The target is a protein from Rhabditida nematodes that contains a prokaryotic-type class I peptide chain release factor domain. The sequence shown may be only part of the protein.

Target: MILKWAMFRRTFATPKQKLKGYKFPEVKKDDCEQKYISGWGPGGQKVNTAQNAVQLTHRPTGTVVKVHESRLLPKNIEIAFDRMKFVLDRQINGENCYEEQLKRLQQAKEVKANKKRDQARREKEVFKKELEEKNIEE

Starting antibody Fv: VH: QVQLVQSGAEVKKPGASVKVSCKAFGYTFTDHAMHWVRQAPGQGLEWVGWIRPNPGATNYAQKFQGRVTMTRDTSISTAYMELSRLRSDDTAVYYCARNKFGRRSDNAFDYWGQGTMVTVSS VL: DIQMTQSPSSVSASVGDRVTIACRASQSVRSYFNWYQQRPGKAPQLLIYAISNLQSGVPSRFSGSGSGTDFTLTINSLQPEDFATYYCQQGYDIPFTFGGGTKLEIK

This is the structural model for those sequences.
């Protein structure tokens, strides 16, 4: 009972839950160079000197990420490090990276759901035919 | 057993191109970056660039940018380095070298090919 | 570019001696520092990676130490097969660079 229940629970886990133990490449802060970039305003003036965009360079790989998605520099830094993690993961692991594994699991879940719907539809059609064939025997 | 086997020696004239191959054995080719390092006769070692066989990303030393192209064929576990517009100072032994670490960003070269002598002379 | 300055450029020593080779980086390379041995006519071979870790198959008479910018390769009880040229290398910032080499001659 308990073993059956635990195995049953795992088959219903979301794709992200199935990848819970995934290990991303380590991105050390000390291996990265942060460069803060000013935004551009109408007229090209440097009066808009808020350096809230970030260019993050991971020195050992030479990988560069640029982020200007928030008005807040601390938020863009956070996004940059997170994006760097995913970019390096793709470069290092290719088809086995987190994003590709997640994509495969999501596609497999869709295929399984479609099969279940097709089976349910088929069973309804069989039941409907049995009803149509005969309602005689009571 | 990890082994890298390179194509044979090449003699070229200035202005020509050369393409050196490096076939990998004994490990999953796509798990490790491949570096290219050259050594002029009687001289030290000079890094040329790297390629990650999957997805094919490359990075070149600035001095070779625009003249070097690194490619690979994952179906035969082979990396290639092509150097164009050759000059006499490109005369060197060219090595392929595997990055020791597949998932770490450390750049240490644990297995090397036997080297390919490229001689550029008039 | 990070310049790697290696010293001495050559050394002559006897079997059984202790030899040290120094390498200085022009800026910190953190732990991304490696040593290679190259015997005449052969490709380089990795000796030590990440400052002090011996590569598989490398005899324990080899050791590495240092940090940041200053690094040392030590060979205890020199053997005849240690006749070779030794290179340091930084793997921290592109282009990855090598020291100029130290040629070890056995008396």
């Amino acid at each position: 009972m308990i073993l059956k229940w635990a195995m049953f629970r795992r088959t219903f886990a979301t794709p992200k839950q199935k990848l819970k133990g995934y290990k991303f490449p380590e991105v050390k802060k000390d291996d990265c160079e942060q460069k803060y970039i000013s935004g551009w305003g109408p007229g090209g003036q440097k009066v808009n000197t808020a350096q809230n965009a970030v260019q993050l360079t991971h020195r050992p790989t030479g990988t560069v990420v640029k982020v200007h998605e928030s008005r807040l520099l601390p938020k863009n830094i956070e996004i940059a490090f997170d994006r760097m993690k995913f970019v390096l993961d793709r470069q290092i692991n290719g088809e086995n990276c987190y994003e590709e594994q997640l994509k495969r699991l999501q596609q497999a879940k869709e295929v399984k759901a479609n099969k279940k719907r097709d089976q349910a539809r088929r069973e309804k059609e069989v039941f409907k035919k049995e009803l149509e064939e005969k309602n005689i025997e009571e | 057993q990890v082994q890298l086997v390179q194509s044979g020696a090449e003699v070229k004239k200035p202005g020509a191109s050369v393409k050196v191959s490096c076939k990998a054995f004994g490990y999953t080719f796509t798990d490790h970056a491949m570096h290219w390092v050259r050594q002029a006769p009687g001289q030290g070692l000079e890094w040329v660039g790297w390629i990650r066989p999957n997805p094919g990303a490359t990075n070149y030393a600035q001095k070779f940018q625009g003249r070097v192209t690194m490619t690979r064929d994952t179906s035969i576990s082979t990396a290639y380095m092509e150097l164009s517009r050759l000059r006499s100072d490109d005369t060197a032994v060219y090595y392929c070298a595997r990055n020791k670490f597949g998932r770490r960003s450390d750049n240490a070269f644990d297995y090397w090919g036997q080297g390919t002598m490229v001689t550029v002379s008039s | 570019d990070i310049q790697m300055t290696q010293s001495p450029s050559s050394v002559s020593a006897s079997v059984g001696d202790r030899v040290t080779i120094a390498c200085r980086a022009s800026q910190s390379v953190r732990s991304y520092f490696n040593w290679y041995q190259q015997r005449p006519g052969k490709a380089p071979q990795l000796l030590i990676y990440a400052i002090s870790n011996l590569q598989s198959g490398v005899p324990s008479r080899f050791s590495g130490s240092g940090s940041g910018t200053d690094f040392t390769l030590t060979i205890n009880s020199l053997q005849p097969e240690d006749f070779a040229t030794y290179y340091c290398q930084q793997g921290y910032d592109i282009p990855f660079t090598f020291g100029g080499g130290t040629k070890l001659e056995i008396k």

The site combines a loop and strand around target His58 to Thr61, a helix end around Gln91 to Asn93, and the acidic pair Asp30 and Asp31. Antibody residues carry the prefix H: (heavy) or L: (light), target residues carry none, and numbering is sequential along each chain. All structures and binding effects here are model predictions, so experiments might show something different.

## Round 1: CDR-L3

With L:Gly91→Val + L:Phe96→Thr, predicted binding is weaker than for the starting design, which remains the current lead. Both original residues only graze Pro60. The variant cannot be placed reliably, so its contacts offer no explanation.

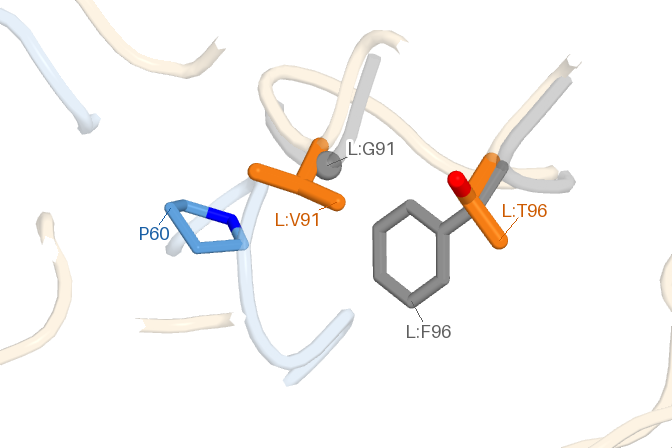
L:Gly91→Val and L:Phe96→Thr near Pro60, overlaid on the earlier pose, with old side chains gray, new ones orange and target residues blue. Each close-up shows one of several predicted models, with close polar atoms joined by dashes; only those that persist from model to model count as bonds in the text.

## Round 2: CDR-H2 and CDR-L1

H:Asn54→Met + L:Tyr32→Gln is expected to hurt. In the current lead, H:Asn54 skims the helix end, while L:Tyr32 hydrogen-bonds to Asp31 and rests against it and Pro60. Losing the aromatic ring may matter, but the new pose is uncertain.

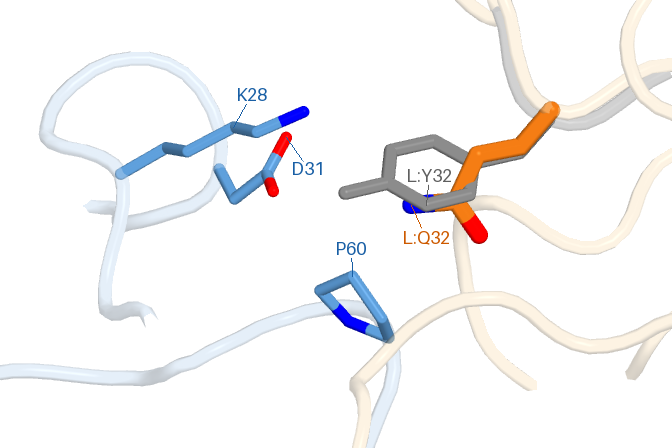
L:Tyr32→Gln overlaid on the earlier pose, with Lys28, Asp31 and Pro60.

## Round 3: Two aromatic rings

Predicted binding is weaker with H:Trp50→Val + L:Phe96→Asn. The original rings lightly touch Thr61 and Pro60, respectively, and no dependable pose emerges without them. They may help shape the antibody's binding surface.

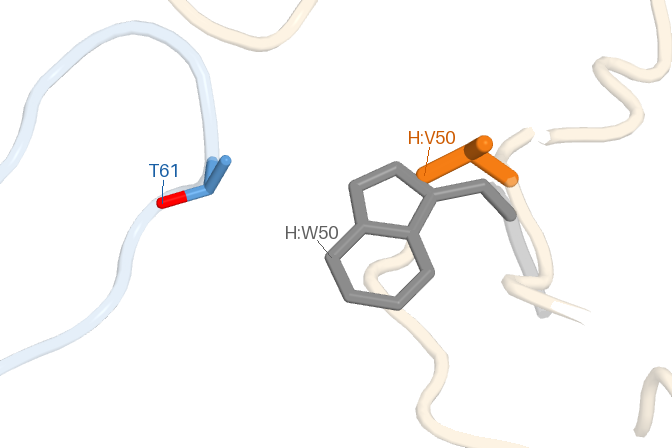
H:Trp50→Val beside Thr61.

## Round 4: Charge and bulk in CDR-H2

The pair H:Trp50→Glu + H:Asn54→Tyr is expected to hurt. It puts a negative charge where a ring brushes Thr61 and adds bulk near the helix end. With no reliable pose, the cause stays open.

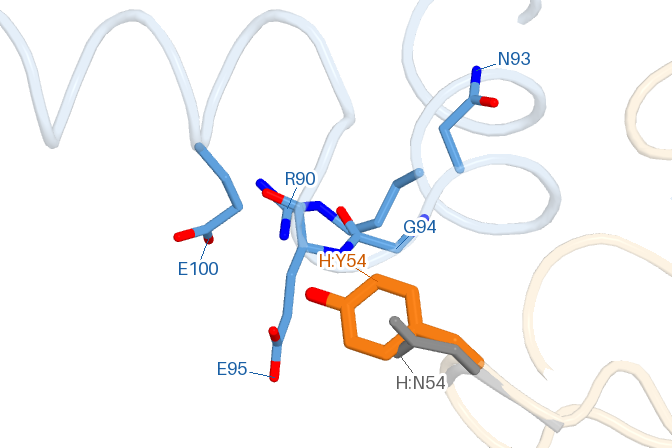
H:Asn54→Tyr overlaid on the earlier pose, near Arg90, Asn93, Gly94 and Glu95.

## Round 5: Neighbors in CDR-H2

H:Asn54→Gly + H:Pro55→Ser makes predicted binding much stronger, and the variant becomes the current lead. H:Ser55 keeps proline's packing against Gln91 and adds a hydrogen bond to its backbone, while H:Gly54, like the asparagine, makes only glancing contact. Elsewhere, H:Ser105 settles against Pro60 and L:Asp93 loses its packing on Arg59.

Serine can donate a hydrogen bond where proline cannot, which plausibly suits the exposed carbonyls of a helix end. Both changes may also loosen the loop, so neither takes sole credit.

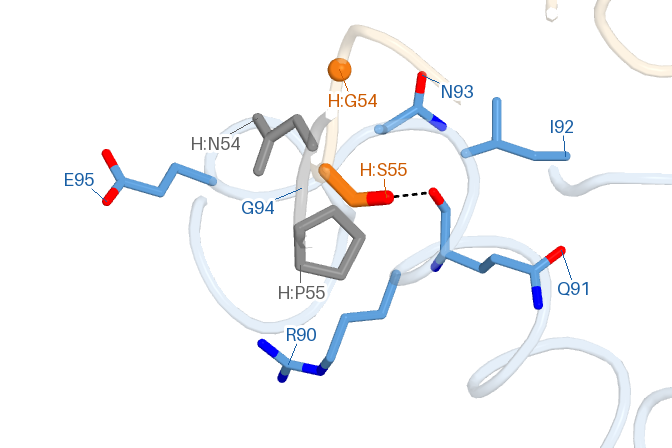
H:Asn54→Gly and H:Pro55→Ser beside the stretch from Arg90 to Glu95.

## Round 6: Heavy positions 54 and 105

H:Gly54→Asn + H:Ser105→Leu is expected to help, and both changes carry forward. The restored H:Asn54, now next to serine, hydrogen-bonds to the backbones of Ile92 and Asn93 and lies against Asn93. H:Leu105 trades serine's hydrogen bond to His58 and contact with Pro60 for packing against His58 and Thr61.

H:Trp50 also gains contact with Thr61, L:Asp93 with Arg59, and L:Tyr92 bonds to the Asp30 backbone. Added backbone bonds and nonpolar contact may both contribute.

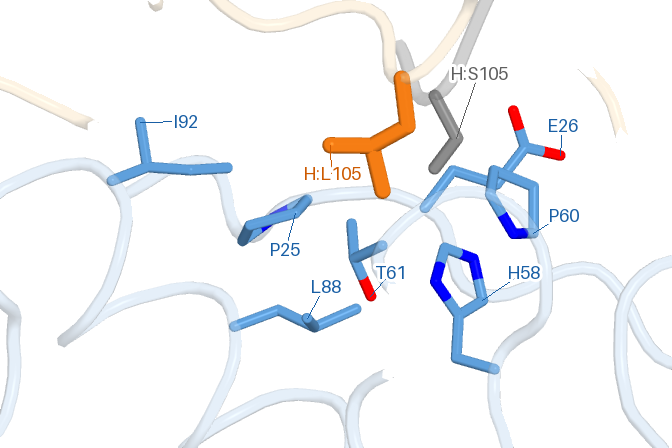
H:Ser105→Leu among Pro25, His58, Pro60, Thr61, Leu88 and Ile92.

## Round 7: Heavy positions 54 and 103

After H:Asn54→Gly + H:Arg103→Leu, predicted binding is weaker. Glycine gives up both backbone bonds at the helix end. H:Leu103 exchanges arginine's bond to the Lys23 backbone for packing on Pro25 and a main-chain bond with Glu26, apparently too little compensation.

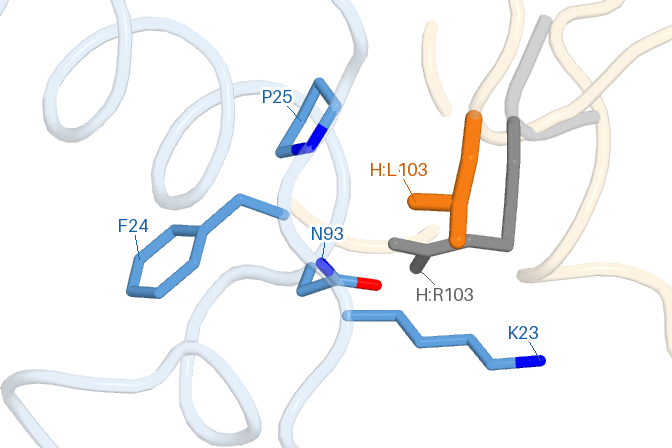
H:Arg103→Leu with Lys23, Phe24, Pro25 and Asn93.

## Round 8: Smaller residues in CDR-H3

H:Arg103→Ser + H:Leu105→Gly is expected to hurt greatly. The side chains that reach Lys23 and cover His58 and Thr61 are gone, and the pose becomes uncertain. Lost packing and a floppier loop are possible reasons.

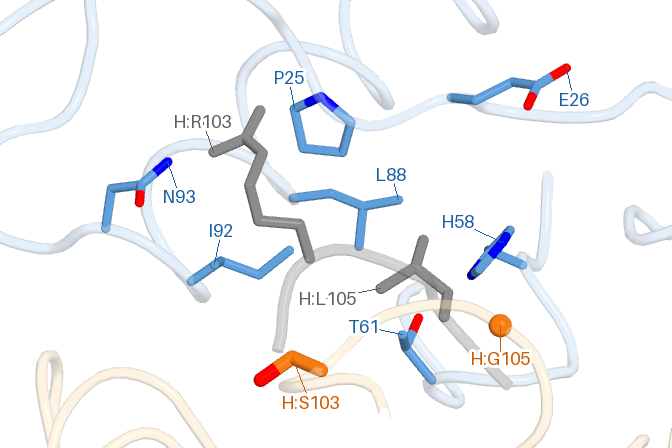
H:Arg103→Ser and H:Leu105→Gly overlaid on the earlier pose, near Pro25, His58, Thr61 and Ile92.

## Round 9: One change in each chain

Predicted binding is much weaker with H:Arg52→Tyr + L:Tyr32→Asn. In the current lead, H:Arg52 lies along Gln91 and Ile92, and L:Tyr32 bonds to Asp31. The variant has no trustworthy placement, perhaps because two separate anchors are disturbed together.

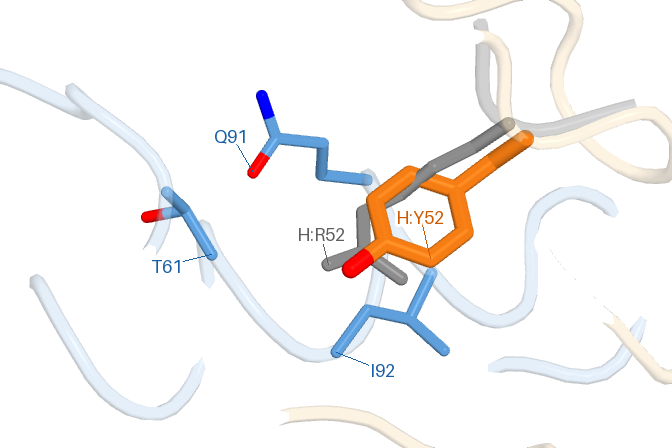
H:Arg52→Tyr with Thr61, Gln91 and Ile92.

## Round 10: Around Pro60

H:Asn107→Leu + L:Gly91→Met gives far weaker predicted binding. Leucine's side chain cannot reproduce the hydrogen bond from H:Asn107 to the Pro60 backbone, and methionine may crowd a spot where glycine just reaches Pro60. Both ideas remain inferences, since the new pose is unresolved.

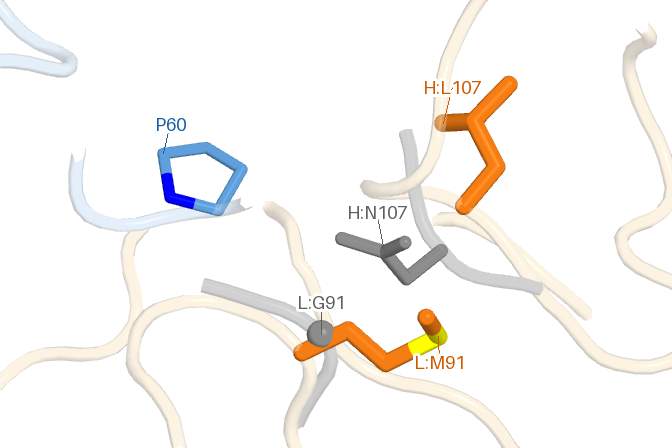
H:Asn107→Leu and L:Gly91→Met around Pro60.

## Round 11: Aromatic residues in CDR-H3

Together, H:Arg103→Tyr + H:Leu105→Phe are expected to hurt substantially. H:Phe105 extends leucine's contacts to Pro60, Leu88 and Ile92, but H:Tyr103 loses the Lys23 bond and only brushes Gln91 and Ile92. H:Trp50 also loses its packing on Thr61, H:Arg52 its packing on Ile92, and H:Asn54 its bond to Asn93. These scattered losses seem to outweigh the local gain.

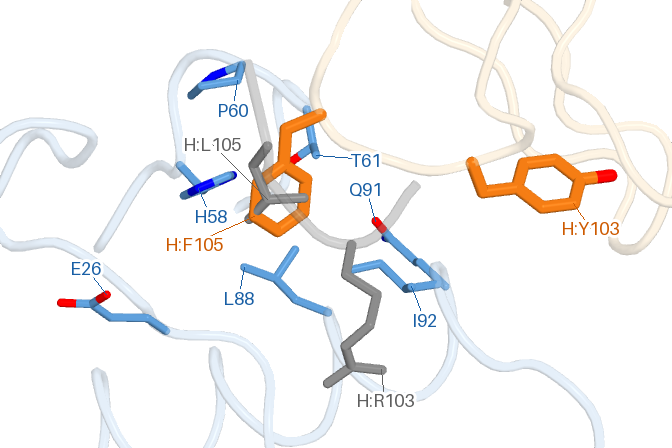
H:Arg103→Tyr and H:Leu105→Phe near His58, Pro60, Thr61, Leu88, Gln91 and Ile92.

## Round 12: CDR-H3 and CDR-L3

With H:Leu105→Phe + L:Tyr92→Ala, predicted binding is stronger, and this becomes the current lead. Beyond His58 and Thr61, H:Phe105 reaches Pro25, Pro60, Leu88 and Ile92, a largely nonpolar patch that plausibly suits a broad ring. H:Trp50 gains a bond to the Thr61 backbone.

L:Ala92 gives up tyrosine's bond to the Asp30 backbone and its packing on Arg59, while L:Arg30 loses a salt bridge with Asp30 and approaches the like-charged Arg59. The ring is thus the likelier source of the gain, although its effect is not isolated.

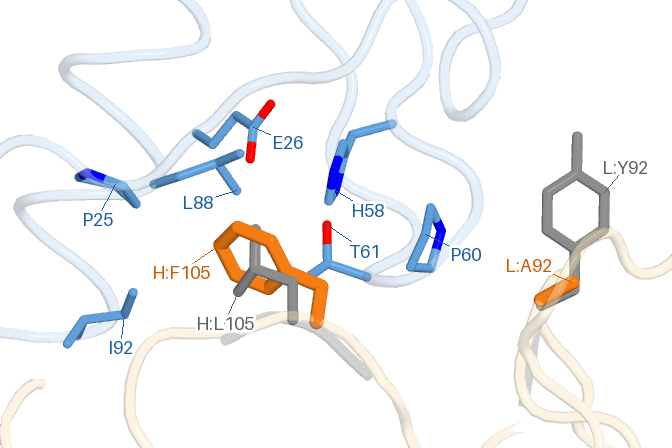
H:Leu105→Phe and L:Tyr92→Ala, with Pro25, His58, Pro60, Thr61, Leu88 and Ile92.

## Round 13: Exchanging polarity

H:Ser55→Leu + H:Phe105→Asn is expected to hurt. H:Leu55 contacts Arg90 and Gly94 instead of bonding to Gln91, and H:Asn54 shifts from Asn93 to Gly94. H:Asn105 hydrogen-bonds to His58 but packs only against it and Pro60, probably a poor trade for the ring's coverage.

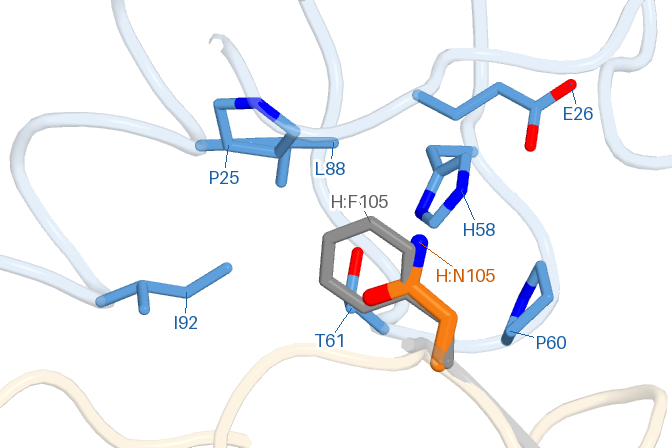
H:Phe105→Asn among Pro25, His58, Pro60, Thr61, Leu88 and Ile92.

## Round 14: Near the helix end

H:Asn54→Ala + H:Arg103→Tyr leaves predicted binding about the same, so the current lead stays. H:Ala54 still touches Asn93 but lacks both backbone bonds, and H:Tyr103 replaces the Lys23 bond with packing on Ile92. The effects may offset each other, or both may be small. H:Tyr103 and H:Phe105 coexist here, so the result in round 11 appears to depend on the surrounding sequence.

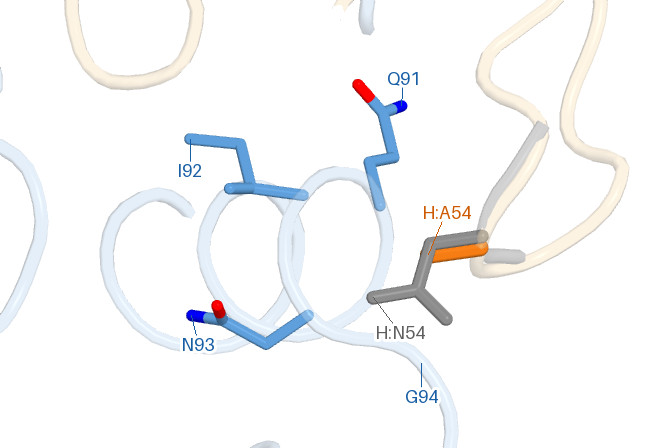
H:Asn54→Ala beside Gln91, Ile92, Asn93 and Gly94.

## Round 15: Heavy positions 55 and 105

Predicted binding is weaker for H:Ser55→Pro + H:Phe105→Ile. Proline touches Gln91 and Gly94 without serine's hydrogen bond, and isoleucine keeps only His58, Pro60 and Ile92 of the ring's partners. L:Tyr32 gains contact with Pro60, but H:Trp50 loses its hold on Thr61 and H:Asn54 its bond to Ile92. Shape may matter at heavy position 105 as well as hydrophobicity.

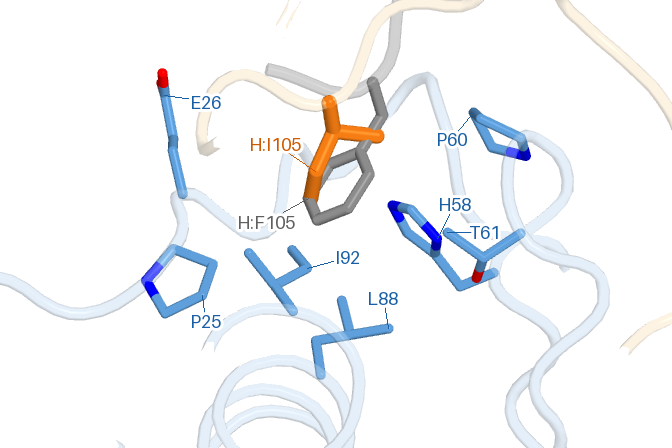
H:Phe105→Ile among Pro25, His58, Pro60, Thr61, Leu88 and Ile92.

## What the target wants

The best design overall comes from round 12, with much stronger predicted binding than the start. It differs by H:Pro55→Ser + H:Ser105→Phe + L:Tyr92→Ala.

Final design: VH: QVQLVQSGAEVKKPGASVKVSCKAFGYTFTDHAMHWVRQAPGQGLEWVGWIRPNSGATNYAQKFQGRVTMTRDTSISTAYMELSRLRSDDTAVYYCARNKFGRRFDNAFDYWGQGTMVTVSS VL: DIQMTQSPSSVSASVGDRVTIACRASQSVRSYFNWYQQRPGKAPQLLIYAISNLQSGVPSRFSGSGSGTDFTLTINSLQPEDFATYYCQQGADIPFTFGGGTKLEIK

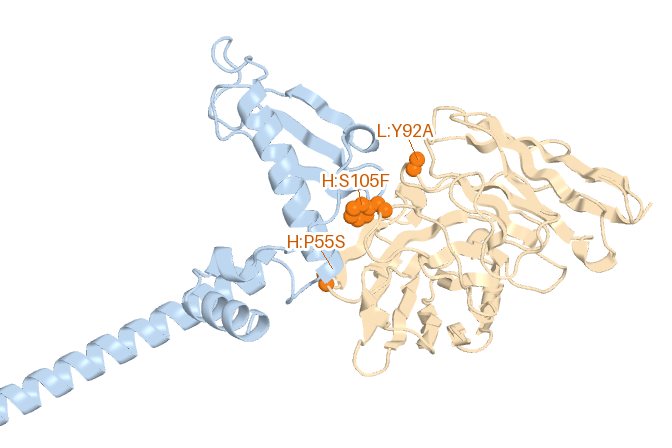
The final complex, with the target pale blue, the antibody pale orange and side chains that differ from the start as orange spheres.

The predictions favor a broad aromatic side chain, H:Phe105, on the patch around His58, Leu88 and Ile92, and a small hydrogen-bond donor, H:Ser55, at the Gln91 backbone. Around them, H:Trp50, H:Asn59 and H:Asn107 bond to the backbone at Pro60 or Thr61, and the long H:Arg52 lies along the helix. On the light chain, L:Tyr32 and L:Arg30 meet Asp31, and the acidic L:Asp93 pairs with Arg59.

Heavy positions 54 and 103 allow some variation in context, and light position 92 does not need a ring. The predictions disfavor designs that shrink H:Phe105, replace H:Ser55 or H:Asn107 with nonpolar residues, enlarge L:Gly91, or strip the rings from H:Trp50, L:Tyr32 or L:Phe96. Because every round pairs two changes, each single-position preference remains an inference.